# Tuning a nanobody against a thioredoxin family protein

The target is a thioredoxin family protein from a Thermoleophilia bacterium: MTSLAPTHTSAPTHTSTETRTATPLLLLFGSKTSGQARRLDGFVAHVVQRRHNHGTFRYRIVDIEDRPDLFDRFHVTDVPTLLVIDDGRVQGRLVGFHQPKAVEELLTPWLH

The starting nanobody, numbered sequentially along its chain, is: QVQLQESGGGLVQAGGSLRLSCAASGTLFNVDYTGWYRQAPGKERELVASITSSGYAYYADSVKGRFTISRDNAKNTVYLQMNSLKPEDTAVYYCAVLRRLSGDIFLTKRYWGQGTQVTVSS

Structure prediction before any mutation:
Amino acid sequence: MTSLAPTHTSAPTHTSTETRTATPLLLLFGSKTSGQARRLDGFVAHVVQRRHNHGTFRYRIVDIEDRPDLFDRFHVTDVPTLLVIDDGRVQGRLVGFHQPKAVEELLTPWLH
Amino acid sequence: QVQLQESGGGLVQAGGSLRLSCAASGTLFNVDYTGWYRQAPGKERELVASITSSGYAYYADSVKGRFTISRDNAKNTVYLQMNSLKPEDTAVYYCAVLRRLSGDIFLTKRYWGQGTQVTVSS
Repeated sequence: MTSLAPTHTSAPTHTSTETRTATPLLLLFGSKTSGQARRLDGFVAHVVQRRHNHGTFRYRIVDIEDRPDLFDRFHVTDVPTLLVIDDGRVQGRLVGFHQPKAVEELLTPWLH
Repeated sequence: QVQLQESGGGLVQAGGSLRLSCAASGTLFNVDYTGWYRQAPGKERELVASITSSGYAYYADSVKGRFTISRDNAKNTVYLQMNSLKPEDTAVYYCAVLRRLSGDIFLTKRYWGQGTQVTVSS
């Protein structure tokens, strides 16, 4: 699968197939040698904890040595990169190292 | 089910070359990538090079410019050309494939070959 499905923004229609697993996926692309990736991971944890959103995302760290296919699939060329995937589509992308405010801004549409 | 067999290892002097082959039996359908890993005595297994189904290749920094990964889909075979070999390249080399088990991109299974020894003498 090389691309994400197109979007349908009609409100009630995501009932049929998937469903129960519609939790947004939050991917932090990194490497074992990236201190910036480790720091960004900490910022994600901080933003999620401060906003009491521990269950809002299905959070995964994607390491280039373990899953180079996902770097290819999502066209990630820089470490770190943070992606939000919702409803099968990339909904947000933060390339490079950023402070917690930028992380919070990225995640805000899903935070309570 | 996927079975993998490595070949092409052996003893070579520093500066020499070897070509490893990884032949797969069974279908490579739903395989996300094929990779070469190595494990030296007392060390953890590490990725050396990988190639995705789209042809995207990744190399560990320690082998960039010296090793080349390629695939021949007609033969279900992935190759690792190793040039300018150094004693530090001495390890058991393993081929692995990553297969997706479902629509969840994180539900995967990695299949390993049995390994082939590469020994680089100084």

All structures and binding outcomes here are computer predictions, and none is measured.

## CDR3 and the loops around it

What does Y56L+L98I do, given that binder Y56 in CDR2 rests against target D72, and binder L98 in CDR3 against target R67?

It is predicted to destabilize the complex, so the starting design remains the template for further mutations. L56 still meets target D72, but I98 only grazes target D66, R67 and D69, and binder D32 loses its salt bridge to R67. Isoleucine branches closer to the backbone than leucine and may fit less well against that arginine.

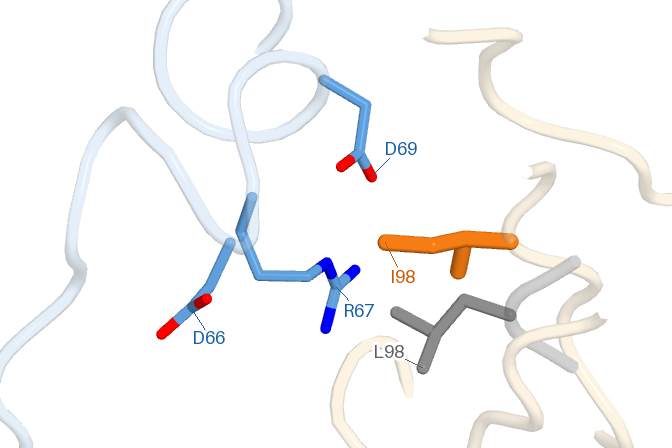
L98I is shown near target D66, R67 and D69, with the old side chain gray, the new one orange and target residues blue. Each close-up shows one of several predicted models, with close polar atoms joined by dashes; the discussion ignores those that don't recur across predictions.

What about F29I+G103S, at CDR1 and CDR3 positions with no lasting target contact?

This mutant is predicted to stabilize the complex and becomes the template. Neither new residue holds on to the target, so the contacts leave the gain unexplained.

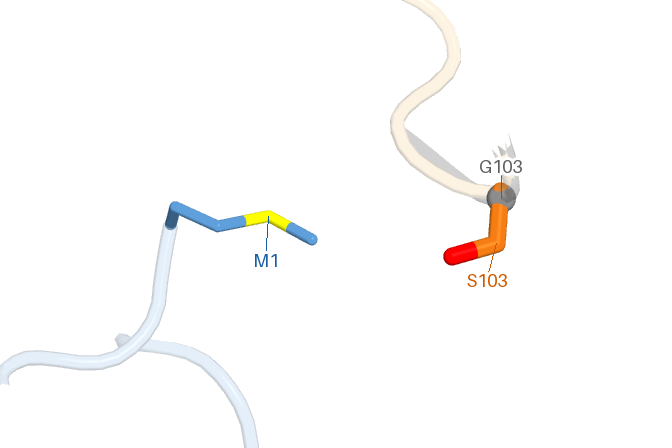
G103S is shown with target M1.

How does I29D+L107A+R110T fare, when only R110 engages the target, through a hydrogen bond to its D66 backbone?

Predicted stability is about the same, and the template is kept. None of the new residues makes a steady contact, which suggests that the arginine's bond is dispensable.

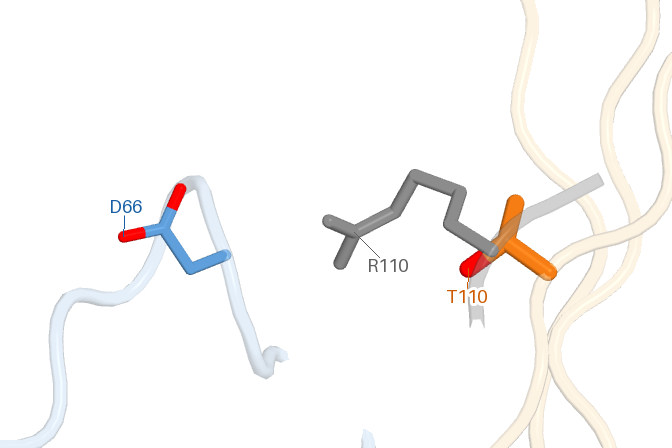
R110T is shown with target D66.

## CDR2 and the helix around target D72

Binder S50 brushes target P68, and binder S54 hydrogen-bonds to target D72. What follows from S50D+S54L?

The pair is predicted to destabilize the complex greatly, and no reliable binding pose emerges. Leucine cannot donate serine's hydrogen bond, and aspartate brings negative charge toward an acidic surface. Either could be responsible.

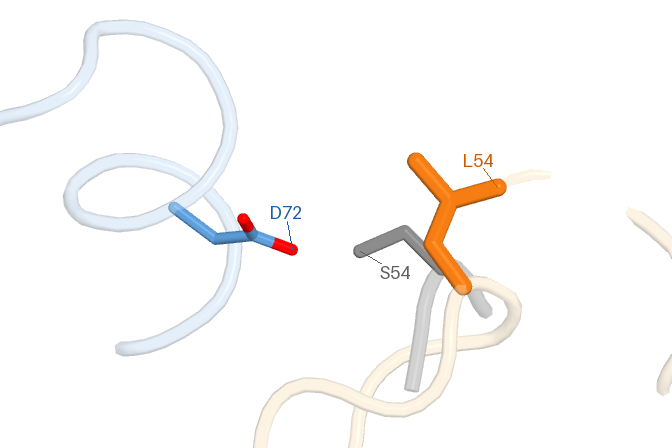
S54L is overlaid on the template's pose beside target D72.

What happens with Y33T+S54T+Y58D+S103D? Binder Y33 bonds to the target's D66 backbone and lies against its P68 and D69. S54 bonds to target D72, Y58 touches target I64, and S103 has no steady partner.

Severe destabilization is predicted, with the binder's placement uncertain. Losing both aromatic rings while adding acidic groups is a plausible cause, though the effects cannot be separated.

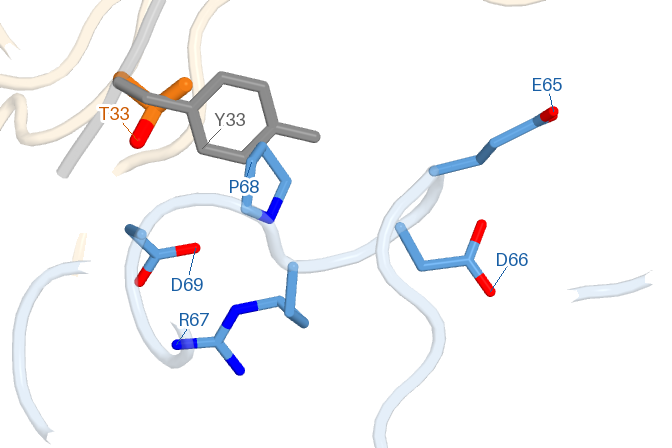
Y33T is overlaid on the template's pose beside target E65 through D69.

What if S54Y+D104Y replaces both the serine bonded to target D72 and the aspartate that forms a salt bridge with target R58?

The mutant is predicted to be far less stable in complex and has no dependable pose. Tyrosine cannot keep the salt bridge, and it may be too bulky for position 54.

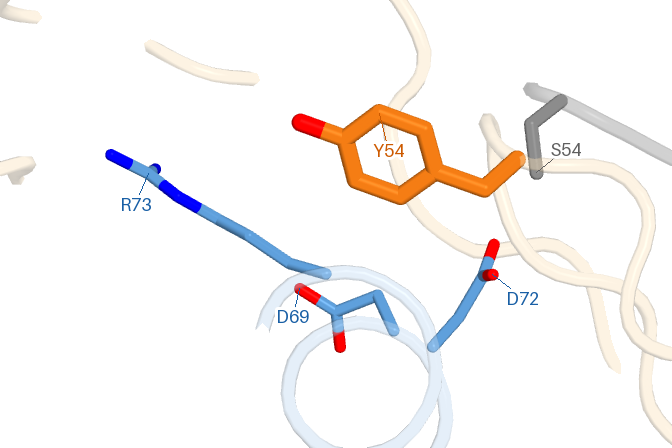
S54Y is overlaid on the template's pose near target D69, D72 and R73.

## CDR1, CDR3 and the target's D66 to D69 stretch

Does R99Q matter, at a CDR3 position with no steady hold on the target?

It is predicted to stabilize the complex and joins the template. Q99 also makes no lasting contact, but the binder's framework residue L47 now leans on target P68. The effect may be indirect, perhaps through the shape of the loop.

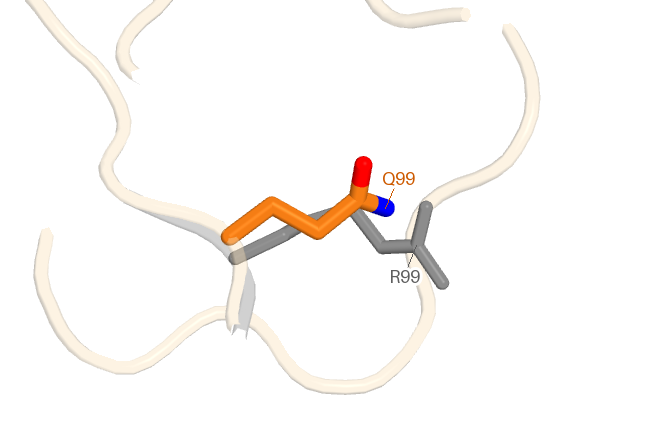
R99Q is shown with no target residue close enough to draw.

What comes of S50L+L98I+I105V+R110W? S50 rests on target P68 and L98 on target R67. I105 makes a backbone hydrogen bond to target R67 and nestles against target L70 and F74, while R110 bonds to the target's D66 backbone.

Together they are predicted to destabilize the complex sharply, leaving no trustworthy pose. Crowding at position 50 or a poorer fit at 98 or 105 could each contribute.

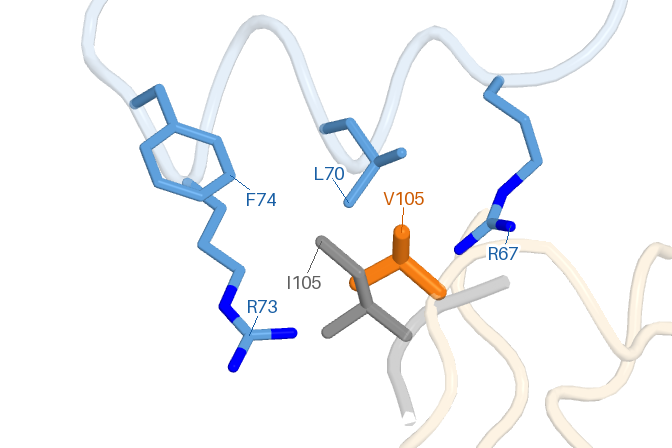
I105V is shown with target R67, L70, R73 and F74.

What does Y33R do alone, replacing the tyrosine that bonds to the target's D66 backbone and covers its P68 and D69?

This single mutation is predicted to destabilize the complex greatly, and the binder can no longer be placed with confidence. Arginine might seem suited to such acidic neighbors, but the site appears to need tyrosine's flat ring and hydroxyl more than a complementary charge.

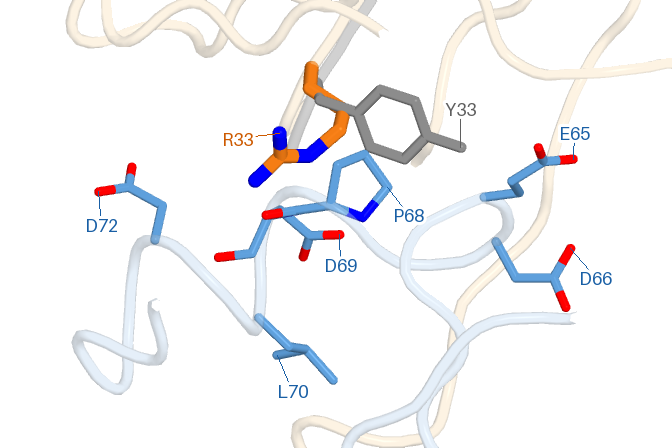
Y33R is overlaid on the template's pose near target D66, P68 and D69.

And Y33R+T52D+S54F? Besides that same tyrosine, it alters T52, which touches target D69 and bonds to target D72, and S54, which also bonds to D72.

A large loss of stability is again predicted, without a credible pose. Y33R may suffice to explain it, although placing aspartate beside the target's carboxylates is unlikely to help.

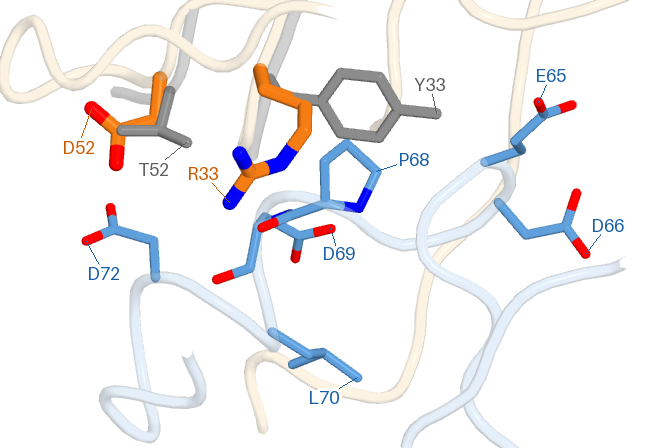
Y33R+T52D is overlaid on the template's pose near target D66, P68, D69 and D72.

What is the effect of K109R, where the binder's lysine has no regular target partner?

The complex is predicted to be about as stable as before, so the template keeps lysine. R109 preserves the charge and likewise finds no partner. Binder F106 picks up a contact with target L25, to no evident benefit.

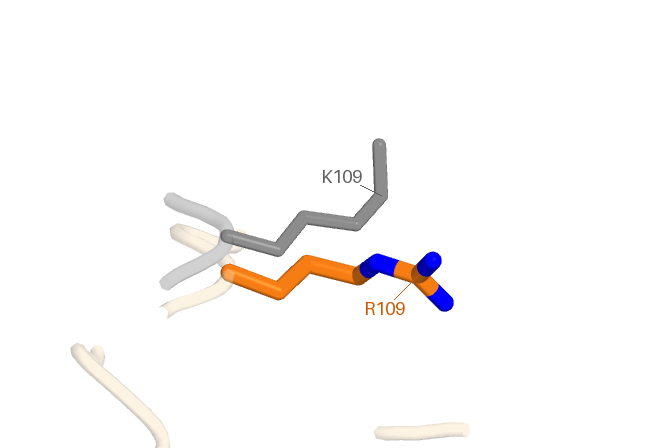
K109R is shown with no target residue near enough to draw.

How does D32L+Y33L+Y56T+I105L turn out? Binder D32 forms a salt bridge with target R67 but presses against the like-charged target D69. Y33 engages target D66, P68 and D69, Y56 meets target D72, and I105 contacts target R67, L70 and F74.

The combination is predicted to destabilize the complex heavily, and its pose is unresolved. Removing Y33 is a likely contributor, given the earlier single mutation there.

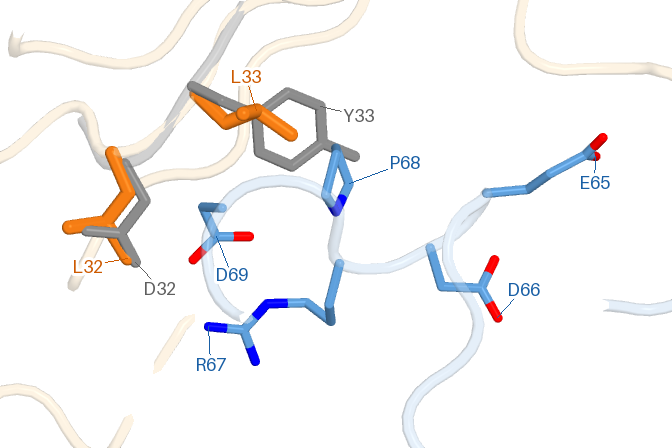
D32L+Y33L is overlaid on the template's pose beside target E65 through D69.

What about D32G+Y33F+Y56F+R110K, which alters the salt bridge to target R67, the contact with target D72, and the Y33 and R110 bonds to the target's D66 backbone?

Strong destabilization is predicted. The binder shifts: G32 and F33 have no steady contacts, F56 moves to target T77, and K110 only skims target D66. Binder T52 and S54 lose their bonds to target D72, despite new packing elsewhere on target I64 and D69. The missing Y33 hydroxyl may matter, though this mutant does not isolate it.

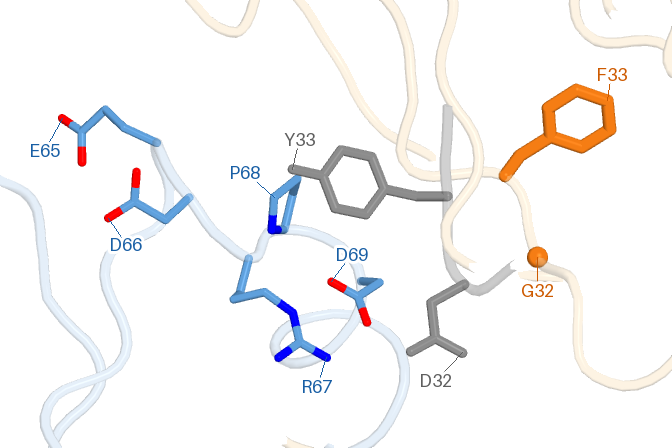
D32G+Y33F is shown with target E65 through D69.

What results from D32F+S50G+Y56S+F106G? The first three positions touch target R67 and D69, P68, and D72, respectively, while F106 sits among target L27, R60, V62 and L70.

This mutant is predicted to destabilize the complex severely and yields no reliable pose. Glycine at 106 would leave a largely hydrophobic patch uncovered and loosen CDR3, which may account for part of the loss.

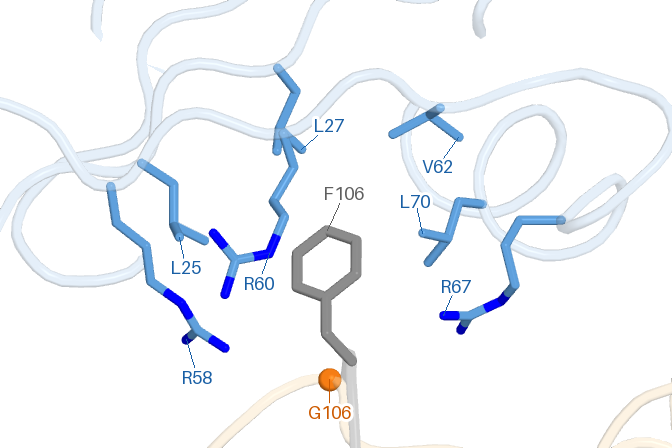
F106G is overlaid on the template's pose near target L27, R60, V62 and L70.

Where does D32L+Y56K+R110K lead, with D32 lying by target R67 and D69, Y56 on target D72, and R110 bonded to the target's D66 backbone?

It is predicted to stabilize the complex, and all three mutations enter the template. L32 rests on target D69 and K56 on target D72, while K110 has no steady contact. Binder Y33 gains packing on target D66, and binder Y58 on target P68 and F71, although contacts with target F74 and V62 lapse, as does that of binder L47 with P68. Relieving repulsion at D69 and bringing positive charge near D72 may outweigh the lost salt bridge.

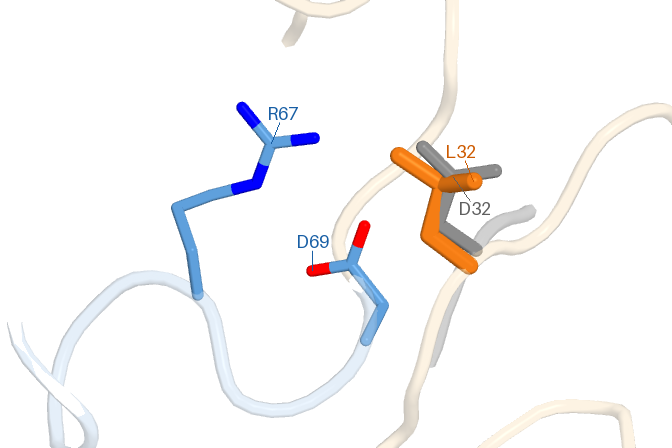
D32L is shown with target R67 and D69.

## The CDR2 face and the interface rim

What does S50G+T52I+S54R+T108S bring? Binder T52 and S54 both hydrogen-bond to target D72, while S50 and T108 lightly touch target P68 and R67, respectively.

The predicted complex is greatly destabilized, with no convincing pose. Small hydroxyl groups probably suit D72 in a way that nonpolar isoleucine and long arginine cannot match.

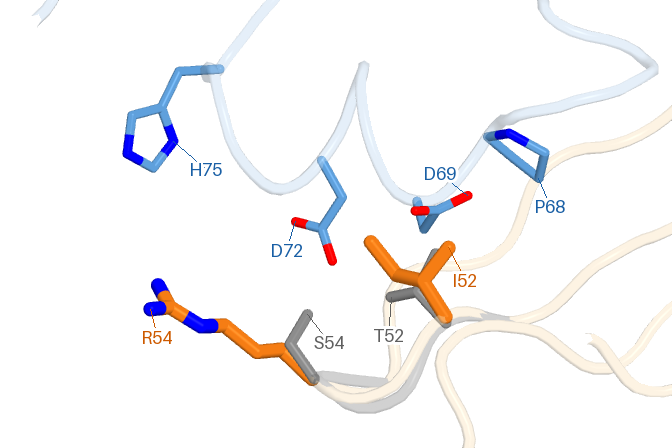
T52I+S54R is overlaid on the template's pose near target P68, D69, D72 and H75.

Does L28I+A57I+S103E+L107D change anything, when none of these binder positions steadily contacts the target?

The set is predicted to stabilize the complex and is carried into the template. The new residues make no steady contacts either, but binder L47 gains a backbone hydrogen bond to target E65. Meanwhile, binder Y33 and Y58 lose their recently added packing, and binder E46 and R100 approach like charges at target E65 and R73. These mixed changes offer no clear explanation.

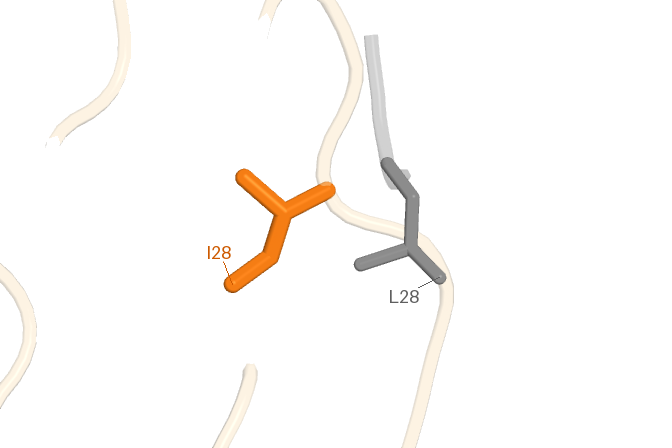
L28I is shown with no target residue close enough to draw.

How does S54N+Y58R+L98T compare, given that S54 bonds to target D72, Y58 lies on target I64, and L98 on target R67?

It is predicted to destabilize the complex. The binder's new R58 keeps the I64 contact and bonds to the target's P68 backbone, but N54 hardly reaches D72 and T98 lets go of R67. Binder S50 and T52 also lose packing on target P68 and D72. The new bond apparently cannot repay these losses.

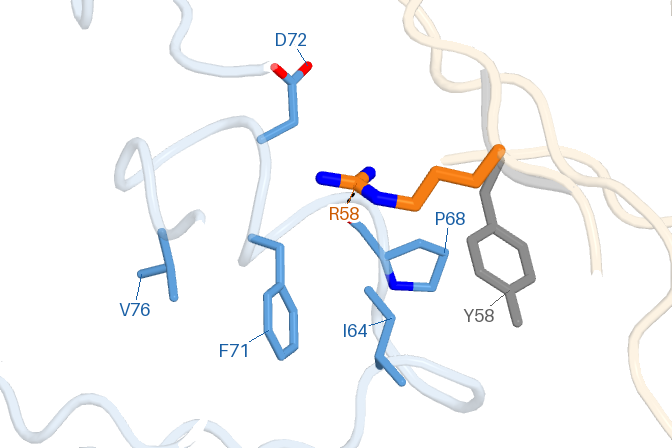
Y58R is shown near target I64, P68 and F71, with the old binder overlaid on the new pose.

What happens under Y33F+S50R+T52R+T108I? Y33 engages target D66, P68 and D69, S50 rests on target P68, T52 touches target D69 and bonds to target D72, and T108 grazes target R67.

The mutant is predicted to destabilize the complex greatly. In a shifted pose, binder R52 and K56 form salt bridges with target D72, R50 and R52 contact target P68, and I108 settles on target R67. Yet F33 scarcely meets target D66, and binder Y37 and L47 lose their hydrogen bonds to target E65. New salt bridges seem a poor trade for that anchoring.

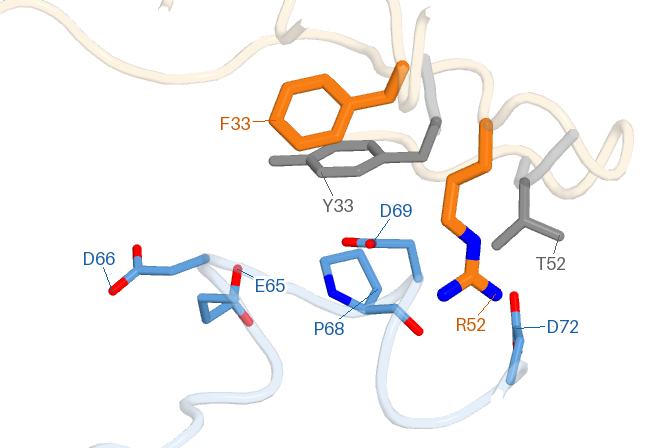
Y33F+T52R is shown with target E65, D66, P68, D69 and D72.

## The whole interface

The best design carries L28I+F29I+D32L+Y56K+A57I+R99Q+G103E+L107D+R110K and is predicted to form a far more stable complex than the start, with a confidently modelled interface.

Its sequence is: QVQLQESGGGLVQAGGSLRLSCAASGTIINVLYTGWYRQAPGKERELVASITSSGKIYYADSVKGRFTISRDNAKNTVYLQMNSLKPEDTAVYYCAVLQRLSEDIFDTKKYWGQGTQVTVSS

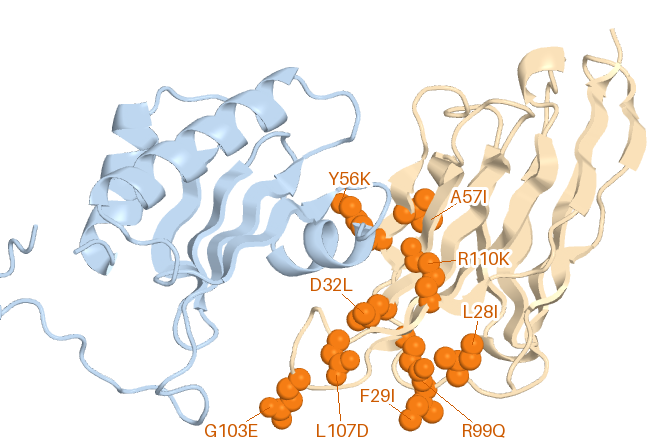
The final complex is shown with the target pale blue, the binder pale orange and side chains that differ from the start as orange spheres.

What does this target want from a binder? The predictions most clearly favor tyrosine at binder position 33, bonding to the target's D66 backbone and covering its P68 and D69. On evidence from combined mutations, they also favor small hydroxyl residues at 52 and 54 for target D72, serine at 50 beside target P68, tyrosine at 58 on target I64, and leucine at 98 against target R67.

In CDR3, the favored design keeps hydrophobic I105 and F106 on the patch formed by target L27, V62, L70 and F74, and D104 paired with target R58. Framework Y37 and L47 hydrogen-bond to target E65. Leucine at 32 and lysine at 56 appear to suit the acidic helix, though they arrive together with R110K, and positions without direct contacts are also worth varying.

The predictions argue against replacing Y33, putting bulky residues at 50, 52 or 54, stripping the hydrophobic side chains from CDR3, or adding salt bridges at the expense of the hydrogen bonds to target E65 and D66.